A protein surface that mixes charged side chains, aromatic rings and small alanines poses a double problem: a binder must cover the nonpolar patches while compensating the polar groups it strips of water. The target here, a NIPSNAP domain-containing protein from Actinomycetes, presents such a site, built mainly from helices with contributions from strands and loops.

Target sequence: MLAELRTYTLTADGREPMLRQFEEVSRPIFADIGIVVHGPWLRSLKKGEVFVYVAEFDSPDDRDAKWAAFREHPDWVQAQAREAASGSPGPIAAMETVELSR

The binder is a nanobody (VHH) of 121 residues, with the variable loops CDR1, CDR2 and CDR3 set in a framework.

Starting sequence: EVQLVESGGRLVRTGGSLRLSCAASGDINDRYVMGWFRQAPGKEREVVAEITLGSGRTWHADFVKGRFTISRDNAKNTVYLQMNSLKPEDTAVYYCAAIPVEGGVGQGIHWGQGTQVTVSS

A model of the two together, with the target as the first chain:
């Protein structure tokens, strides 16, 4: 079993848009593809808010296949295109991914 | 860095056809979606069509289905918008964008400067 700790540093106004994107777009896609996720959690730091979740995979190959499916998922792609059309800079300032294994 | 240059916009008559081109340069790769957007005076920018650089899957807005087609030339890093059966309401500045689909969502979006399409009655 393999897990990824996914950490997103949010923009100043990013909390509500990030929660909305996660619950309305990302979570249904996770269910459709079969990505098991835990969270999300928020952490307030002096530098800004951090949004965190954990994704589980059976193996490195399973992880790579499922993230490739996520990247190409039509609902994800269209959500990103609609955000771009709105002129919004989006809710995410930085991202870090850390692999966890047993 | 990704840079985008649109070309092909001009004046055409209602019912006419036009092909727009978007030349991409820089670190473009299969984790981007390329898209065409348009903005008419006094209106909000809207998504016209998109193509994924990974699988080449396309999507077209309902208001252009059957009339516009997005396509890609992998050898030239160029994306096209074929516009047929043009109507006056298609008059707008058309923009090309490169949109990352993994990591840094909402960051690194690259826009072209736009090309004017005008459809006369």
């Amino acid at each position: 079993m393999l897990a990824e700790l996914r950490t997103y540093t949010l923009t100043a106004d990013g909390r509500e848009p990030m929660l909305r994107q996660f619950e309305e777009v990302s979570r249904p896609i996770f269910a459709d593809i079969g990505i098991v996720v835990h969270g999300p959690w928020l952490r307030s730091l002096k530098k800004g808010e951090v949004f965190v979740y954990v994704a589980e995979f059976d193996s490195p190959d399973d992880r790579d296949a499922k993230w490739a499916a996520f990247r190409e998922h039509p609902d994800w792609v269209q959500a990103q295109a609609r955000e771009a059309a709105s002129g919004s800079p989006g809710p995410i300032a930085a991202m870090e991914t850390v692999e966890l294994s047993r | 860095e990704v840079q985008l240059v649109e070309s092909g916009g001009r004046l055409v008559r209602t019912g006419g056809s036009l092909r727009l081109s978007c030349a991409a340069s820089g670190d473009i790769n299969d984790r981007y979606v390329m898209g065409w957007f348009r903005q008419a005076p006094g209106k909000e920018r809207e998504v016209v069509a998109e193509i994924t650089l990974g699988s080449g899957r396309t999507w077209h807005a309902d208001f252009v289905k059957g009339r516009f087609t997005i396509s890609r030339d992998n050898a030239k890093n160029t994306v096209y918008l074929q516009m047929n059966s043009l109507k006056p309401e298609d008059t707008a500045v058309y923009y090309c964008a490169a949109i990352p689909v993994e990591g840094g969502v909402g960051q690194g979006i690259h826009w072209g400067q736009g090309t004017q399409v005008t459809v006369s009655s």

Numbering is sequential along each chain and follows no antibody scheme. All structures and all effects on binding are computed, and none has been checked by experiment. Each design is made from the best sequence so far, called the template, and is compared with it.

## Design 1: Pro100Gly and Ile109Val

With Pro100Gly and Ile109Val in CDR3, predicted binding is improved, and this design becomes the template. Glycine grazes target Gln80 as proline does, and the shorter valine still rests against target Ala84. The gains lie elsewhere: the backbone of binder Gly54 hydrogen-bonds to target Glu72, and binder Val101 meets target Trp76. A freer backbone or a smaller side chain may let the loop settle better, but the two effects are not separated.

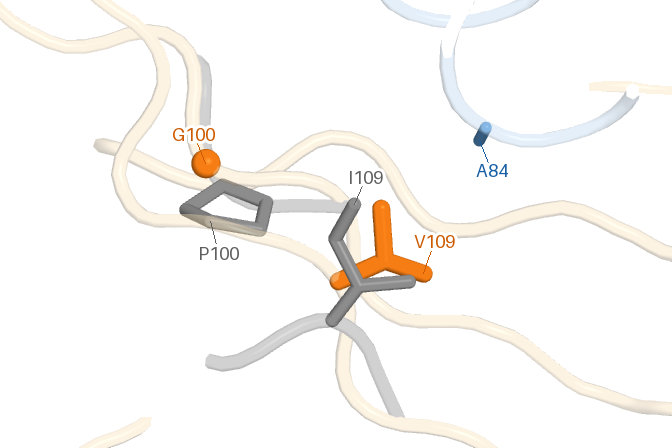
Ile109Val and Pro100Gly with target Ala84, showing old side chains in gray, new ones in orange and target residues in blue. These views use one predicted model apiece and draw its polar contacts as dashes; the text follows the consensus of the predictions, so the two can differ.

## Design 2: Gly54Val and Val109Glu

The combination of Gly54Val in CDR2 and Val109Glu in CDR3 is computed to be unfavorable. Position 54 trades its backbone hydrogen bond to target Glu72 for simple packing. Glu109 still touches target Ala84, but binder Phe37 no longer does. Either the lost bond or a carboxylate placed against a methyl group could account for the decline.

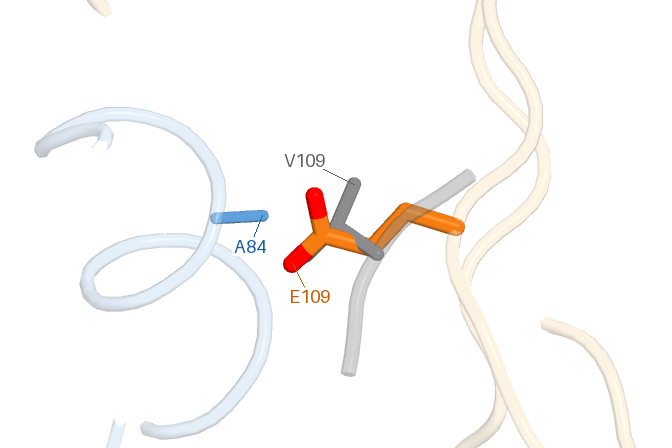
Val109Glu beside target Ala84.

## Design 3: Val101Glu

Val101Glu in CDR3 is inferior by the score. Valine lies against target Arg71, Trp76 and Gln80 and bonds to Trp76 through its backbone. Glutamate gains a salt bridge to Arg71 and reaches target Phe70, but gives up the backbone bond and the Gln80 contact. Binder Gly54 also loses its bond to target Glu72. The new charge pair apparently does not repay burying an acid among aromatic rings.

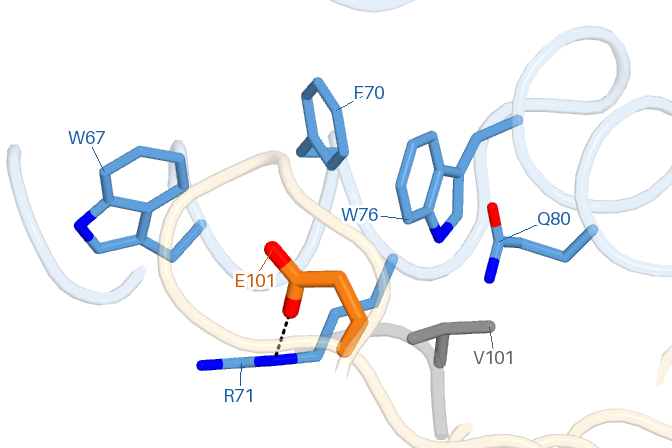
Val101Glu with target Trp67, Phe70, Arg71, Trp76 and Gln80.

## Design 4: Arg31Glu and Ser55Lys

Together, Arg31Glu in CDR1 and Ser55Lys in CDR2 are expected to hurt. The first removes a like charge beside target Arg71 while staying in contact with it. The second keeps the backbone bond to target Glu72 but loses the hydroxyl bond, and binder Gly54 and Arg57 also lose hydrogen bonds to that residue. Neither new charge forms a salt bridge, which suggests that nominal charge complementarity is a poor exchange for well-placed hydrogen bonds.

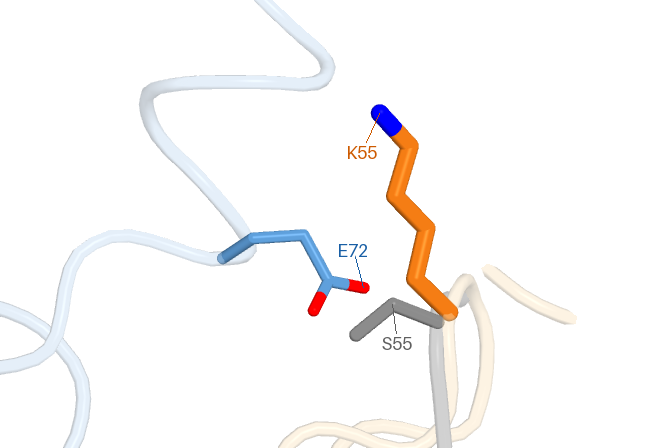
Ser55Lys beside target Glu72.

## Design 5: Arg31Ser and Val101Tyr

With Arg31Ser in CDR1 and Val101Tyr in CDR3, predicted binding is reduced. Serine stays against target Arg71 without the like charge. Tyrosine bonds to the Arg71 backbone, but lacks valine's backbone bond to target Trp76 and its contact with target Gln80. Binder Arg57 also loses its salt bridge and hydrogen bond to target Glu72. The ring may be too bulky here, although either substitution could be responsible.

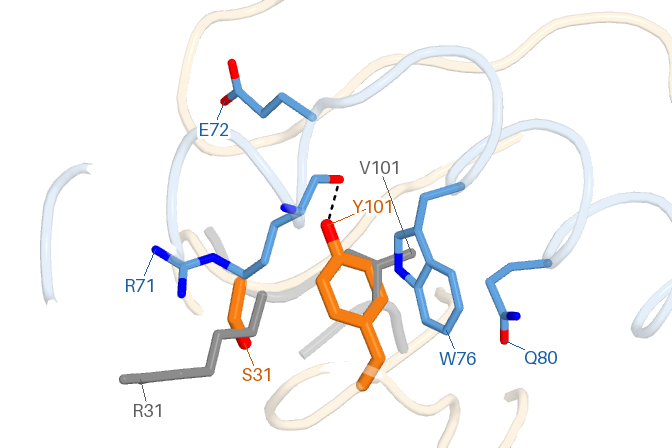
Val101Tyr and Arg31Ser with target Arg71, Glu72, Trp76 and Gln80.

## Design 6: Val33Tyr

The CDR1 substitution Val33Tyr is computed to be unfavorable. Tyrosine keeps valine's contact with target Val77 and extends to Gln80, while binder Glu50 meets target Ala81. However, binder Ile99 leaves Gln80 and Ala81, and binder Arg57 loses its salt bridge to target Glu72. The larger ring seems to gain surface at its neighbors' expense.

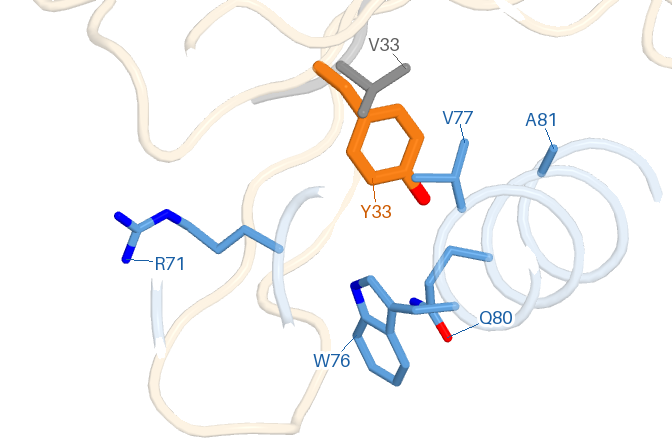
Val33Tyr with target Arg71, Trp76, Val77, Gln80 and Ala81.

## Design 7: Arg57Tyr and Ile99Leu

Arg57Tyr in CDR2 and Ile99Leu in CDR3 leave predicted binding essentially unchanged, and the template is retained. Tyrosine preserves packing against target Pro74 but not arginine's salt bridge and hydrogen bond to Glu72. Leucine keeps target Gln80 and releases Ala81 and Ala84. A new backbone bond from binder Gly100 to Gln80 may offset these losses.

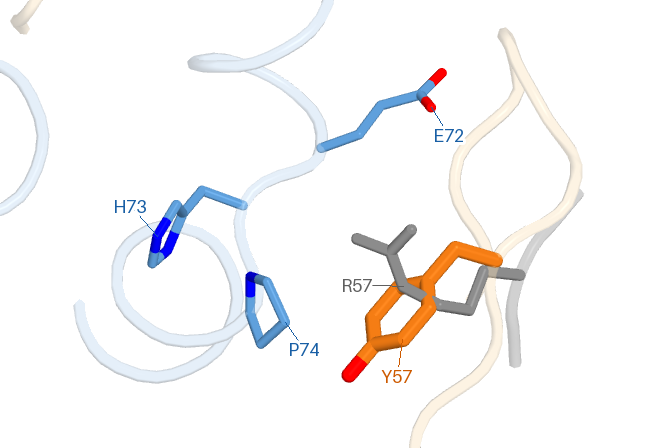
Arg57Tyr with target Glu72, His73 and Pro74.

## Design 8: Thr52Ser and Gly104Phe

The design carrying Thr52Ser in CDR2 and Gly104Phe in CDR3 is far inferior by the score. No reliable binding arrangement emerges, so only the template's contacts can be interpreted. There, Thr52 both hydrogen-bonds to and packs against target Glu72, while Gly104 lightly brushes target Gln21, Ser26, Trp67, Phe70 and Trp76. Serine retains the hydroxyl, making a crowded phenyl ring a plausible but unproven cause.

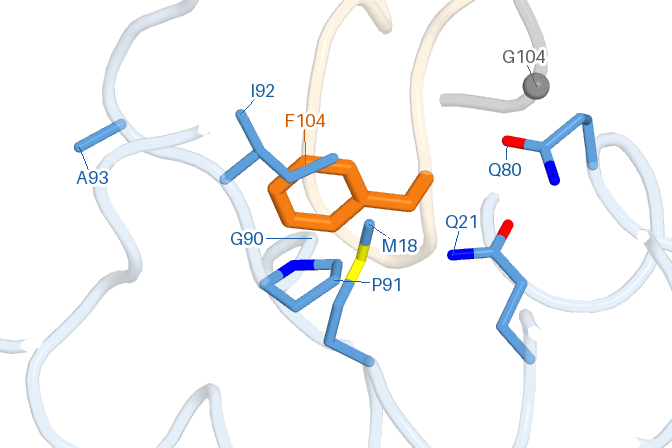
Gly104Phe laid onto the template's pose, with target residues including Met18, Gln21, Gln80, Pro91 and Ile92.

## Design 9: Thr52Arg and Val101Lys

Introducing Thr52Arg in CDR2 with Val101Lys in CDR3 is expected to hurt greatly. The binder cannot be placed with confidence. Long cations replace compact, branched side chains, removing the hydroxyl that bonds to target Glu72 and the nonpolar group that lies against target Arg71 and Trp76. Crowding at the first position and repulsion from Arg71 at the second are both possible.

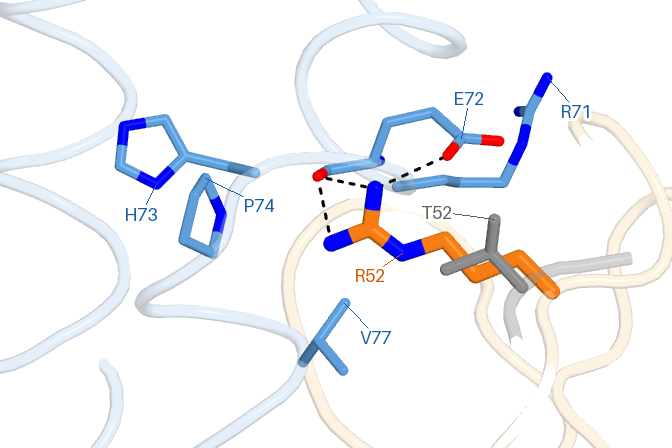
Thr52Arg with target Arg71, Glu72, His73, Pro74 and Val77.

## Design 10: Met34Ile

Met34Ile in CDR1 is computed to be roughly neutral and is not carried forward. Neither side chain makes a persistent contact with the target. The salt bridge between binder Arg57 and target Glu72 disappears without evident cost, suggesting that it contributes little.

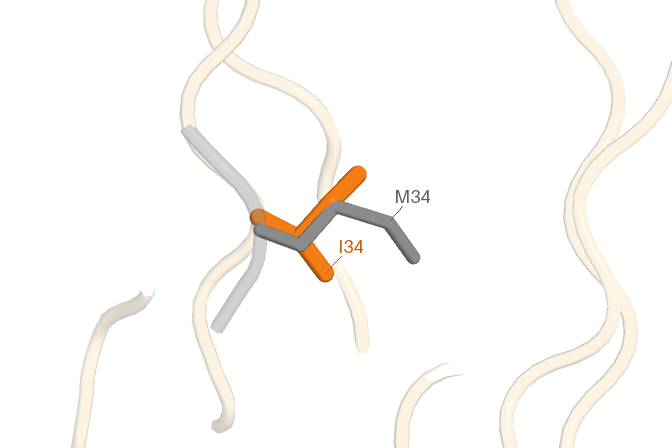
Met34Ile, with no target residue near enough to be drawn.

## Design 11: Arg31Leu

After Arg31Leu in CDR1, predicted binding is reduced. Leucine removes the like charge beside target Arg71 but also the packing, which binder Tyr32 takes up. Binder Thr52 loses its hydrogen bond to target Glu72, binder Arg57 its salt bridge, and binder Ile99 its contact with target Ala81. Since the designs with glutamate or serine here also decline, arginine may help position the loops despite its charge.

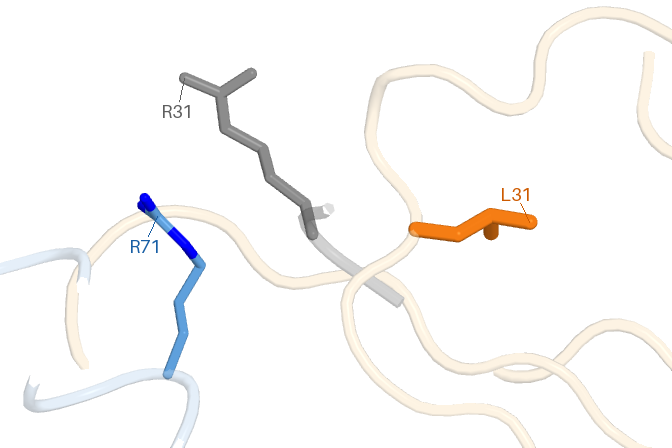
Arg31Leu with target Arg71.

## Design 12: Val33Gly

Val33Gly in CDR1 is computed to be strongly unfavorable. The modeled complex is too uncertain to show new contacts. Glycine removes the side chain that meets target Val77 and loosens the backbone. Taken with the tyrosine result, this implies that position 33 needs a nonpolar group of moderate size.

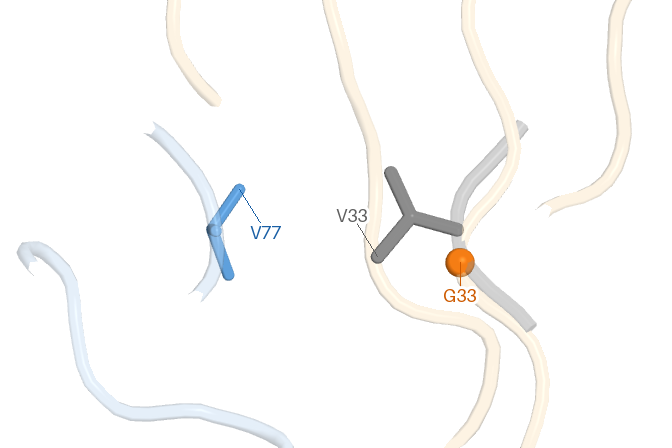
Val33Gly with target Val77.

## Design 13: Ser55Pro and Gly104Ala

When Ser55Pro in CDR2 accompanies Gly104Ala in CDR3, predicted binding is sharply reduced. No dependable orientation is found. Serine bonds to target Glu72 through both backbone and side chain, whereas proline has neither an amide hydrogen nor a hydroxyl. Alanine adds a methyl group where glycine passes close to the target's aromatic rings. Either change might be sufficient.

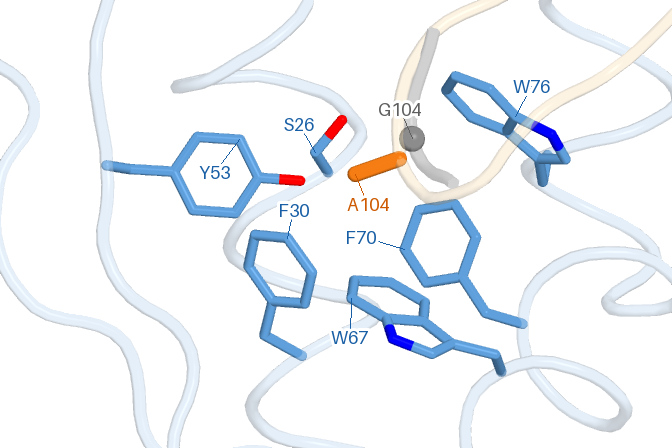
Gly104Ala with target Ser26, Phe30, Tyr53, Trp67, Phe70 and Trp76.

## Design 14: Thr52Asp

On its own, Thr52Asp in CDR2 is markedly inferior by the score. The binder's placement becomes unreliable. Aspartate resembles threonine in size, but replaces a hydrogen-bond donor with a negative charge next to target Glu72, so repulsion is likely. Every replacement of Thr52 so far accompanies a large decline, although only this one is tested alone.

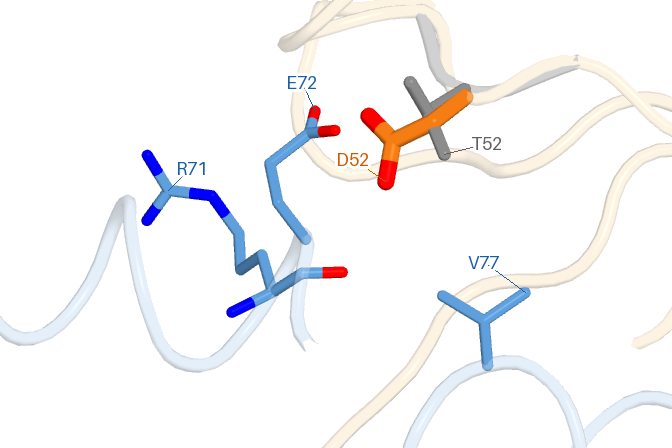
Thr52Asp laid onto the template's pose, with target Arg71, Glu72 and Val77.

## Design 15: Gly100Leu and Gly106Pro

The CDR3 pair Gly100Leu and Gly106Pro is computed to be strongly favorable and gives the new template. Gly106 only skims target Trp76, Gln80 and Ile92, whereas proline sits against target Gln21 and Pro91. Its ring supplies nonpolar surface and may also hold a glycine-rich loop in a suitable shape. Leu100 loses glycine's faint contact with Gln80 and finds no lasting partner on the target.

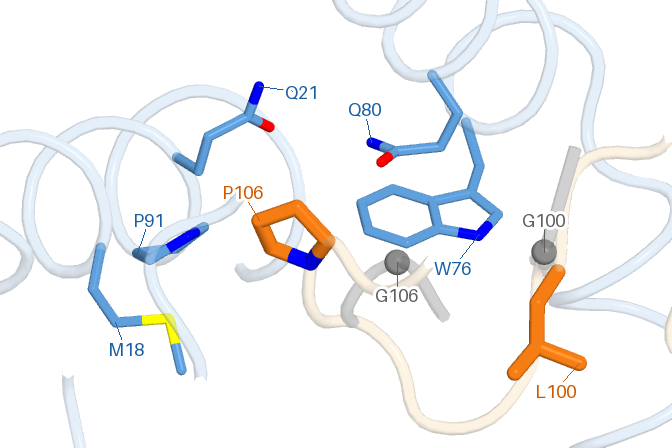
Gly106Pro and Gly100Leu with target Met18, Gln21, Trp76, Gln80 and Pro91.

## Design 16: Val105Met and Pro106Asn

Val105Met and Pro106Asn, adjacent in CDR3, are jointly expected to hurt substantially. Valine fits among target Tyr8, Met18, Phe22 and Ile92, and methionine exchanges Phe22 for the polar Gln21. Asparagine hydrogen-bonds to target Gln21 and Gln80 but abandons Pro91. Binder Asp30 and Arg57 also lose hydrogen bonds to target Arg71 and Glu72, respectively. The added polar contacts apparently cannot replace compact, rigid packing, though the cost cannot be assigned to one substitution.

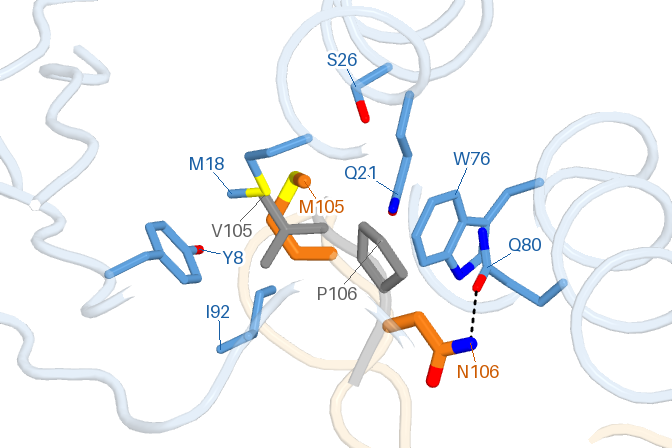
Val105Met and Pro106Asn with target residues including Tyr8, Met18, Gln21, Gln80 and Ile92.

## Design 17: Leu100Gly

Leu100Gly in CDR3 is superior by the score and is carried forward as the template. Glycine regains a light touch on target Gln80, while binder Ile99 leaves target Ala84 and binder Val101 leaves Gln80. These contacts do not explain the gain, which may reflect backbone freedom. The sequence now differs from design 1 only by Gly106Pro, which ties the large advance in design 15 to the proline.

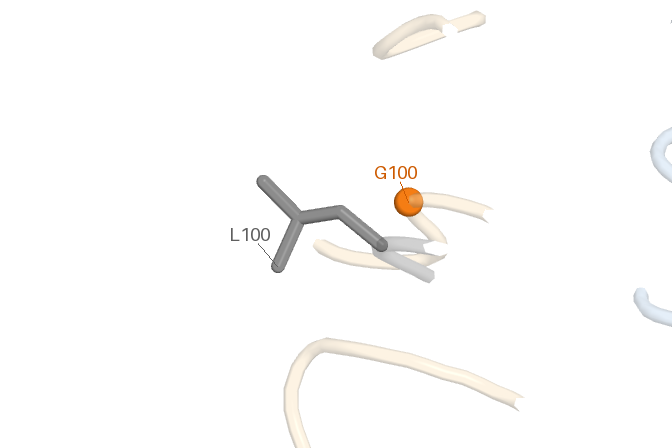
Leu100Gly, with no target residue within drawing distance.

## Design 18: Gly104Tyr

With Gly104Tyr in CDR3, predicted binding is greatly reduced. In this template the glycine backbone hydrogen-bonds to target Ser26, whereas tyrosine makes only marginal contact with target Ile92. Binder Asp30 loses its backbone bond and salt bridge to target Arg71, and binder Val101 its bond to target Trp76. There appears to be little room for a side chain here, consistent with the designs containing phenylalanine or alanine at this position.

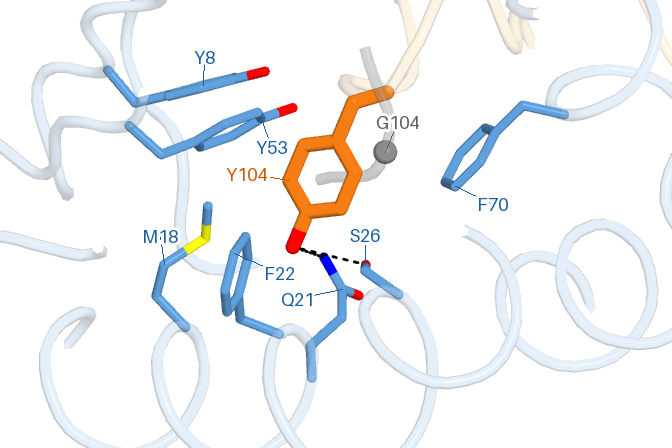
Gly104Tyr with target residues including Tyr8, Phe22, Ser26, Tyr53 and Phe70.

## Design 19: Gly103Val

Gly103Val in CDR3 is expected to hurt. The glycine's backbone bond to target Tyr53 gives way to one with target Arg6, and valine contacts target Trp67, Phe70 and Trp76. The binder shifts, and its Pro106 reaches target Ile92 and Ala93. In exchange, binder Asp30 loses its backbone bond to target Arg71, and binder Phe37 and Val101 lose packing against target Ala84 and Trp76, respectively. The displacement seems to cost more than the added surface returns.

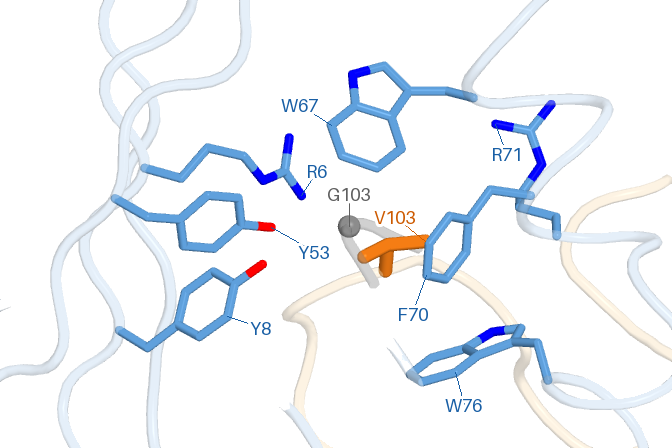
Gly103Val with target residues including Arg6, Tyr53, Trp67, Phe70 and Trp76.

## The final design and what the target favors

Design 17 is the best overall and is far superior to the start by the score. It carries Pro100Gly, Gly106Pro and Ile109Val, and its interface is predicted with confidence.

Final sequence: EVQLVESGGRLVRTGGSLRLSCAASGDINDRYVMGWFRQAPGKEREVVAEITLGSGRTWHADFVKGRFTISRDNAKNTVYLQMNSLKPEDTAVYYCAAIGVEGGVPQGVHWGQGTQVTVSS

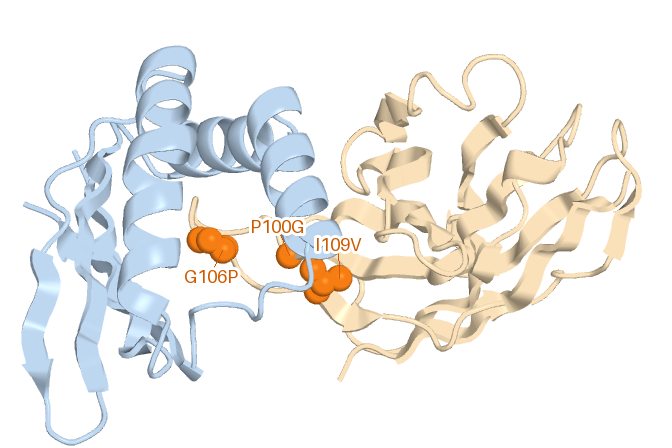
The whole final complex, with the target in pale blue, the binder in pale orange and the side chains that differ from the start as orange spheres.

The predictions favor a CDR3 that approaches closely with bare backbone and then packs with compact side chains. Binder Gly103 and Gly104 hydrogen-bond to target Tyr53 and Ser26, respectively. Binder Val105 fits among target Tyr8, Met18, Phe22 and Ile92, and binder Pro106, the clearest source of improvement, lies against target Gln21 and Pro91. Glycine is preferred to leucine at binder position 100, and valine suits position 101 beside target Trp76.

Around target Glu72, the models favor small hydrogen-bond donors, supplied by binder Thr52, Ser55 and the Gly54 backbone, while binder Arg57 appears more replaceable. Target Arg71 pairs with binder Asp30 and Glu102, the latter also reaching target Arg6, although neither acid is varied here. The target helix from Val77 to Ala85 takes a nonpolar cover, formed by binder Val33, Trp59, Ile99 and Val109 together with framework Phe37, Val47 and Trp111.

On the binder, the predictions disfavor side chains at 103 and 104, an acid at 52 or 101, both a large ring and no side chain at 33, and replacing Arg31 merely to remove a like charge. New salt bridges and extra packing are generally not favored when they displace the backbone hydrogen bonds and close fit already in place.